Nanobody design against a BON domain-containing protein from Sinorhizobium

Target sequence: MILVTHDPSRQNCQGSDSASLIASVRCAIASEVPFDVTNLSYRVLGDSIVIEGNVVKRSDAELIHRIAEDIAGQGRVIMRVGGINH

Starting nanobody, numbered sequentially along the chain like the target: EVQLVESGGGLVQAGGSLRLSCAASGRTSSIYAMGWFRQAPGKERTFVARIFWKAGITYYADSVKGRFTISRDNAKNTVYLQMNSLKPEDTAIYYCAARGYGYGYSPLDYWGQGTQVTVSS

A model of the two together, with the target as the first chain:
């Protein structure tokens, strides 16, 4: 087990403005899901977050979407993911 | 399966404090967030606070910011809600909730049975 007690790339997991919102969503997704999400990108479009990239399964995209909505708000997440297998 | 058991509710005078606990058991490795909701008589259940399990990020309803603090103890699979400066409007059944995922990583929600908090004036 590798214990990471200090990780500057994850220290901005909390915020309410656009840059802090992206950091919180990215950090929560990267920390909490049990699959690789390093190919996802995040940007703000109006009052929404757009998440782009590839996932293996539809359920992976559903989990990402749920976590992002828990931070950004209901209806404020746009998923633009490809590579989904049935 | 995840089971959630709340404790710490009770009767308290306005201005007082209570600390709620919620212990998770079962398939707890699949939990990514835990939190609290509350339901006053005749009202819809409303969000109070949430903490992401690994990231440690916290969110609060506006009505409780500055008065309530959510925290976690990962070794005990337990979240806490420290409620300070309680008001009669905080009277409700408080439900622990967990957000997790199934074996196929589909999102799943879990709920406790609730614990009553009553704030007298």

Every structure and binding outcome here is a computed prediction, and none comes from an experiment.

1. Due to tyrosine in place of the binder's Gly104, in CDR3, the predicted interaction is undermined. Glycine's backbone hydrogen-bonds to the target's Lys57 and Ser59, while tyrosine keeps only the bond to Ser59. The ring finds no partner, so its bulk probably brings nothing to offset the loss. The starting design remains the incumbent.

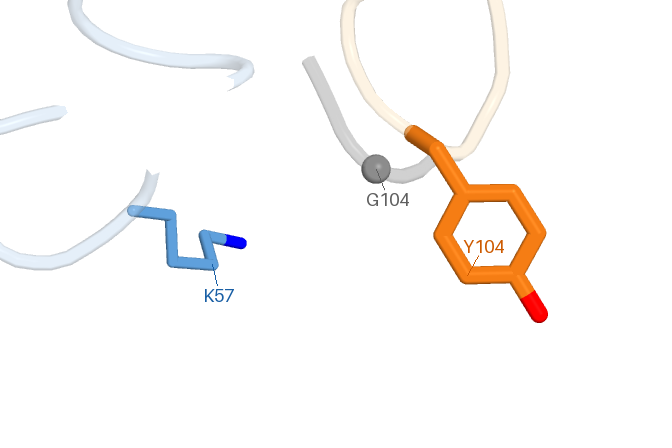
Tyrosine in place of Gly104 near the target's Lys57, with the old side chain gray, the new one orange and target residues blue. These views use one predicted model apiece and draw its polar contacts as dashes; the text follows the consensus of the predictions, so the two can differ.

2. With valine in place of the binder's Ala55, in CDR2, the binding outlook is likely positive. Alanine offers only a backbone hydrogen bond to the target's Glu32. Valine keeps it and also rests against Cys27, Ala28 and Ser31, so its extra methyl groups plausibly cover a small patch of target helix. This candidate becomes the incumbent.

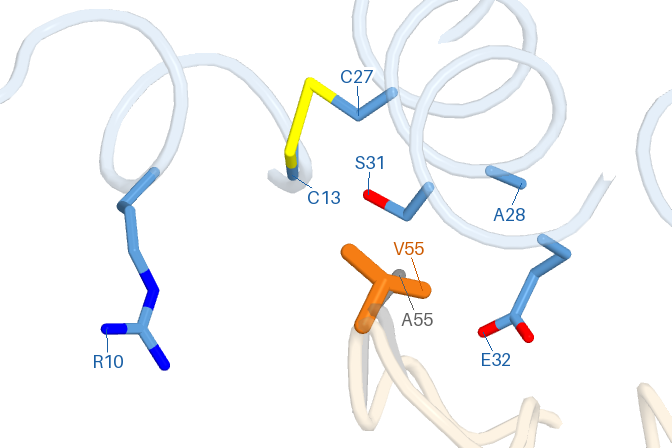
Valine in place of Ala55, with the target's Cys27, Ala28, Ser31 and Glu32.

3. For tyrosine in place of Pro107, in the binder's CDR3, the computed call is far worse. Proline lies against the target's Glu62, Leu63 and Arg66. The candidate cannot be placed on the target with confidence, so its contacts are unknown. Proline's compact ring may both fit this helix and hold the loop in shape. Pro107 stays.

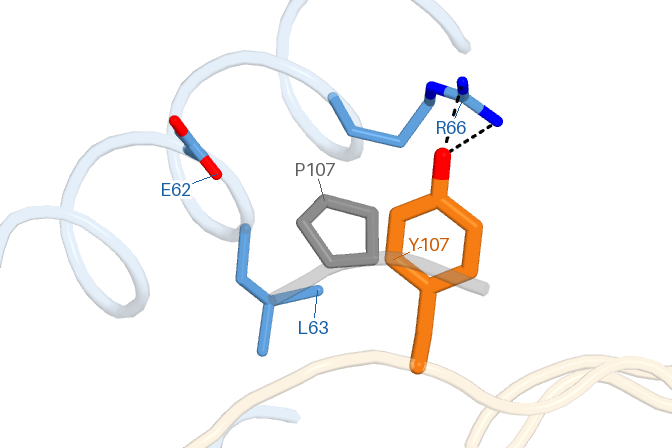
Tyrosine in place of Pro107, with the target's Glu62, Leu63 and Arg66.

4. Were the binder to take on serine in place of Ile57, in CDR2, the expected result would be a loss of binding. Isoleucine reaches the target's Cys13, Gln14 and Ser24, whereas serine only grazes Asn12. Elsewhere, the binder's Val55, Tyr59 and Gly104 lose touch with target Cys27, Ile71 and Lys57, respectively. Serine seems too short to support this edge of the interface, and the incumbent stands.

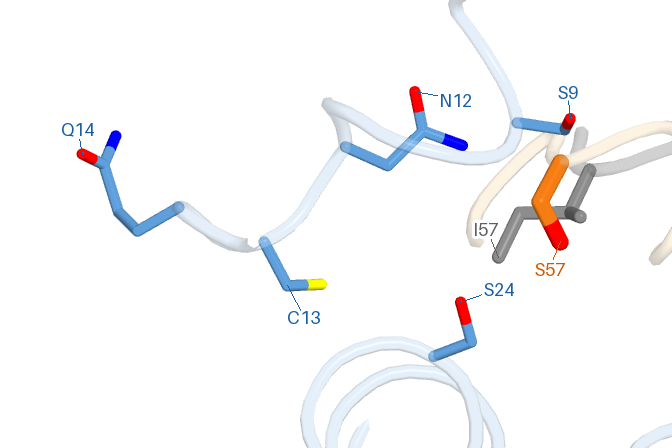
Serine in place of Ile57, with the target's Asn12, Cys13, Gln14 and Ser24.

5. Due to lysine in place of Arg50, in the binder's CDR2, the modelled interaction is weakened. Arginine lies against the target's Asp70 and forms a salt bridge with it; lysine hydrogen-bonds to that residue's backbone instead. Binder Tyr32 gains a hydrogen bond to Asp70, but Gly104 loses its bond to target Lys57 and Pro107 leaves Glu62. Positive charge alone appears insufficient without arginine's reach and broad tip. Arg50 is retained.

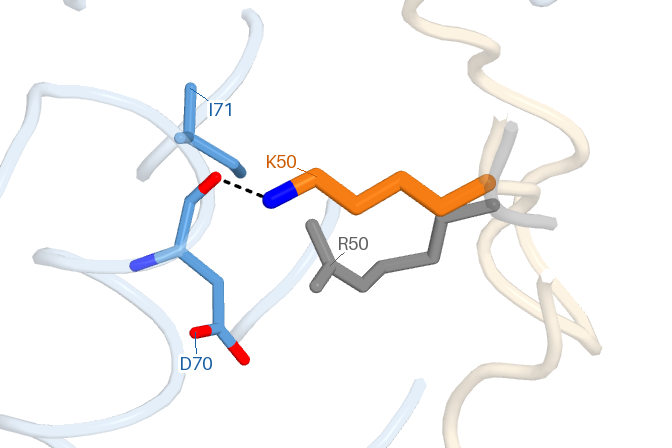
Lysine in place of Arg50, with the target's Asp70 and Ile71.

6. With isoleucine in place of the binder's Val55, the binding outlook is likely strongly negative. Isoleucine keeps the backbone bond to the target's Glu32 and still touches Cys27 and Ser31, but no longer Ala28. Binder Tyr32 gains a hydrogen bond to Asp70, while Gly104 loses its bond to target Lys57. The added carbon may crowd the helix, though these modest shifts hardly explain so large a drop. Valine stays.

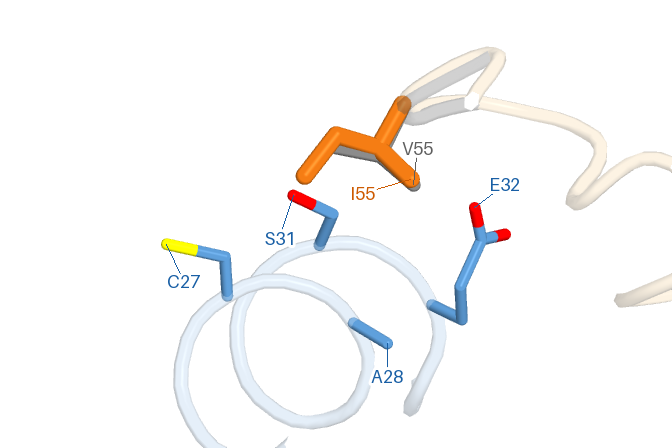
Isoleucine in place of Val55, with the old binder overlaid on the new pose beside the target's Cys27, Ala28, Ser31 and Glu32.

7. For aspartate in place of the binder's Gly104, the computed call is better. Like tyrosine, aspartate keeps the backbone hydrogen bond to the target's Ser59 and gives up the one to Lys57, so that loss alone cannot decide the outcome. A small, negative side chain may suit the neighborhood of the positive Lys57, but no salt bridge appears, and the contacts leave the gain unexplained. Asp104 joins the incumbent.

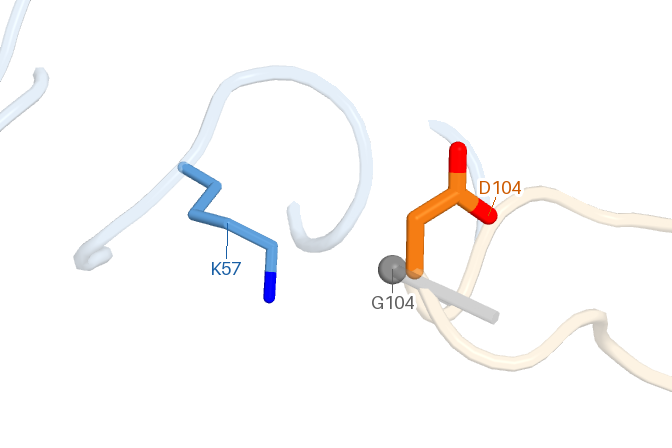
Aspartate in place of Gly104, near the target's Lys57.

8. Were the binder to take on isoleucine in place of Trp53 and glutamine in place of Ile57, both in CDR2, the predicted result would be an improvement in binding. Position 53 bonds to the target's Glu32 through its backbone before and after, which needs no large ring. At position 57, glutamine gives up isoleucine's contact with target Cys13, stays against Ser24 and adds a hydrogen bond to its backbone. That bond could help, but the changes arrive together and neither can be credited alone. Both are carried forward.

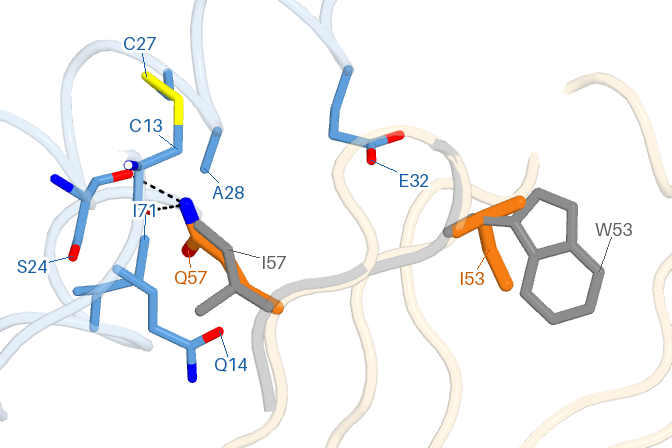
Isoleucine in place of Trp53 and glutamine in place of Ile57, with the target's Cys13, Ser24 and Glu32.

9. With alanine back in place of the binder's Val55, the modelled interaction is essentially undisturbed. The side-chain contacts with the target's Cys27, Ala28 and Ser31 vanish, the backbone bond to Glu32 persists, and binder Gln57 now touches Cys13. That new contact may compensate, which would mean valine's earlier advantage depends on the surrounding residues. The incumbent keeps Val55.

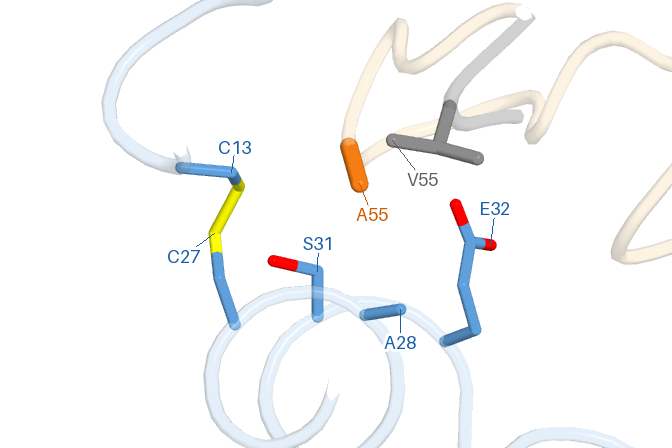
Alanine in place of Val55, with the target's Cys13, Cys27, Ala28, Ser31 and Glu32.

10. With leucine in place of the binder's Val55, the binding outlook is likely negative. Leucine preserves valine's contacts with the target's Cys27, Ala28, Ser31 and Glu32, but nearby binder Gln57 loses both its hydrogen bond and its close fit to Ser24. Together with the isoleucine result, this suggests that a side chain larger than valine unsettles other contacts. The incumbent is unchanged.

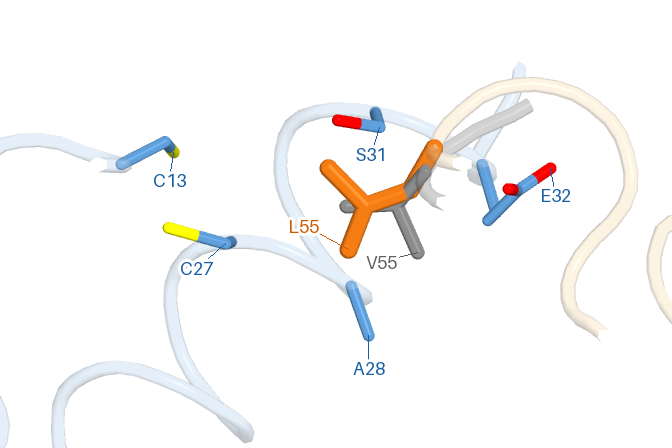
Leucine in place of Val55, with the target's Cys27, Ala28, Ser31 and Glu32.

11. For tryptophan in place of the binder's Gln57, the computed call is much worse. The ring lies against the target's Ser24 and Cys27 but lacks glutamine's hydrogen bond to the Ser24 backbone. Binder Phe52 also loses target Ile67, and Val55 loses Ala28 and Ser31. Such a bulky group probably pushes CDR2 out of its seat. Gln57 remains.

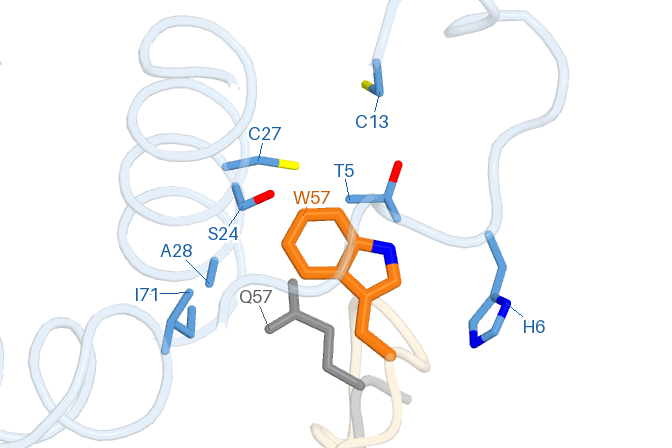
Tryptophan in place of Gln57, with the target's Ser24, Cys27 and Ala28.

12. Were the binder to take on methionine in place of Phe52, in CDR2, the expected result would be a large loss of binding. Phenylalanine spans the target's Glu32, Ile67 and Ile71, while methionine reaches only Glu32. Binder Val55 also leaves Cys27, and new hydrogen bonds from binder Tyr32 and Arg50 to Asp70 do not make up the difference. A broad, rigid ring seems to cover these isoleucines as a flexible chain cannot. Phe52 is kept.

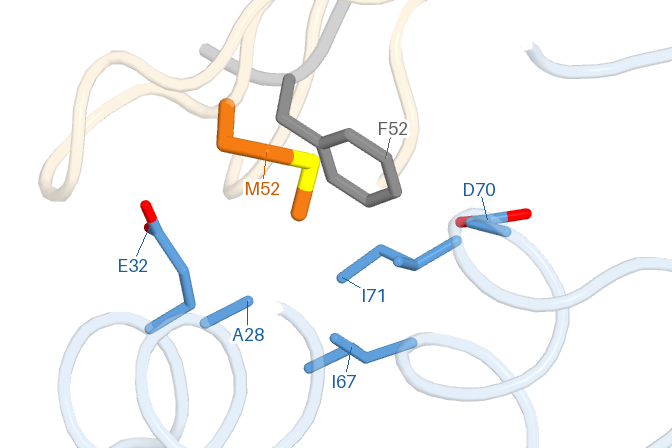
Methionine in place of Phe52, with the target's Glu32, Ile67, Asp70 and Ile71.

13. With phenylalanine in place of Tyr105, in the binder's CDR3, the predicted interaction is about the same. Either ring sits against Pro34 and Phe35 in a target loop. These nonpolar partners appear to need the ring and gain little from tyrosine's hydroxyl. The incumbent retains Tyr105.

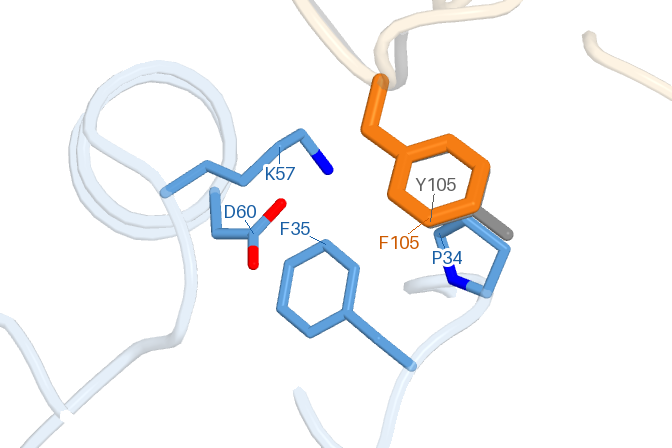
Phenylalanine in place of Tyr105, with the target's Pro34 and Phe35.

14. With lysine in place of Arg99, in the binder's CDR3, the binding outlook is likely negative. Both residues touch the target's Asp70, form a salt bridge with it and sit near the like charge of Arg66. Only arginine also lies against Arg66. Its flat tip spreads its charge and can stack on another arginine, which may make that proximity easier to bear. Arg99 stays.

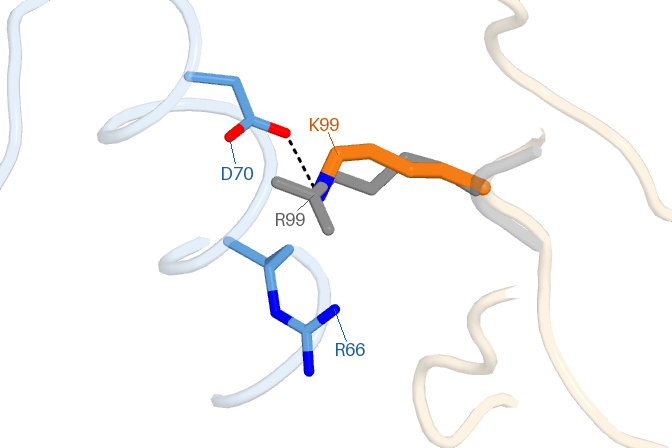
Lysine in place of Arg99, with the target's Arg66 and Asp70.

15. For isoleucine in place of Tyr101, in the binder's CDR3, the computed call is far worse. Isoleucine touches the same target residues, Pro34 and Leu63, and binder Arg50 even gains a hydrogen bond to the Asp70 backbone. The contacts therefore do not explain the drop, although a flat ring may fill this space more completely than a branched chain. The incumbent holds.

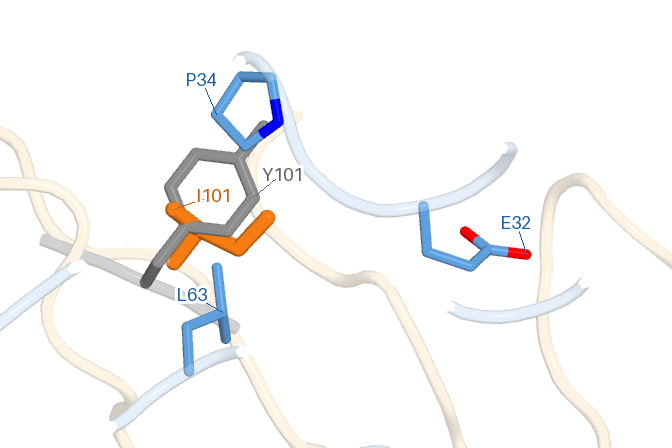
Isoleucine in place of Tyr101, with the target's Pro34 and Leu63.

16. Were the binder to take on arginine in place of Phe52 and glutamine in place of Val55, the predicted result would be a severe loss of binding. Arginine trades the ring's contacts with target Ile67 and Ile71 for salt bridges to Glu32 and Asp70. Glutamine only brushes Asn12, Cys27 and Ser31, and loses valine's backbone bond to Glu32. The binder shifts on the target, its Arg50 letting go of Asp70 and its Ile53 of Glu32. The new charge pairs seem a poor exchange for a close nonpolar fit, though the blame cannot be assigned to either change alone. Neither is adopted.

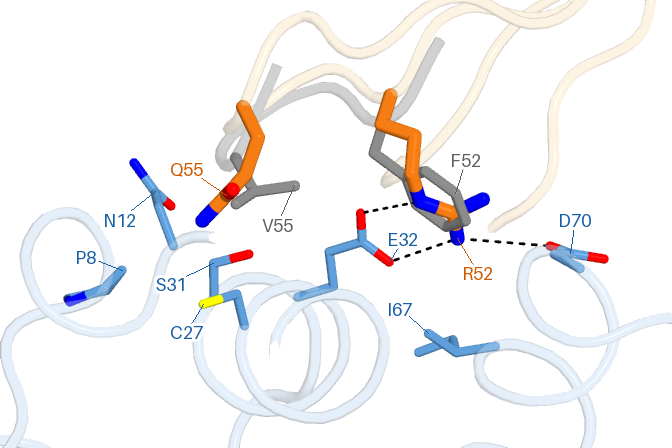
Arginine in place of Phe52 and glutamine in place of Val55, with the target's Cys27, Ser31, Glu32, Ile67 and Asp70.

The best design overall is the candidate from paragraph 8, carrying Ile53, Val55, Gln57 and Asp104. It is predicted to bind far better than the starting nanobody, and its interface is modelled with confidence.

Final sequence: EVQLVESGGGLVQAGGSLRLSCAASGRTSSIYAMGWFRQAPGKERTFVARIFIKVGQTYYADSVKGRFTISRDNAKNTVYLQMNSLKPEDTAIYYCAARGYGYDYSPLDYWGQGTQVTVSS

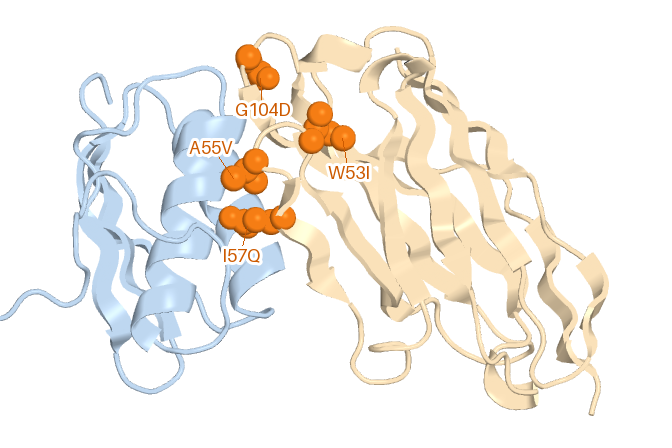
The whole final complex, with the target pale blue, the binder pale orange and the side chains that differ from the start as orange spheres.

The predictions favor aromatic rings over the target's nonpolar surface: binder Phe52 on Ile67 and Ile71, Tyr101 on Pro34 and Leu63, and either tyrosine or phenylalanine at 105 on Pro34 and Phe35. They also favor keeping Pro107 against target Glu62 and Leu63, and arginine over lysine at binder positions 50 and 99, both paired with Asp70. Binder Tyr32, Tyr59 and Asp109 meet target Leu63, Ile71 and Arg66, respectively, but are never varied here.

Along CDR2, the favored design bonds to target Glu32 through the backbone of residues 53 to 55. Position 55 does best with a small side chain, valine or alanine. Position 57 appears to need a medium-sized one that reaches target Ser24, with glutamine favored in combination with Ile53. In CDR3, aspartate is preferred at 104, beside target Ser59.

The predictions argue against extra bulk at binder positions 55, 57, 104 and 107 in the form of isoleucine or leucine at 55, tryptophan at 57 and tyrosine at the other two. They also disfavor shrinking 57 to serine and giving up the rings at 52 and 101, even when new polar contacts appear in return.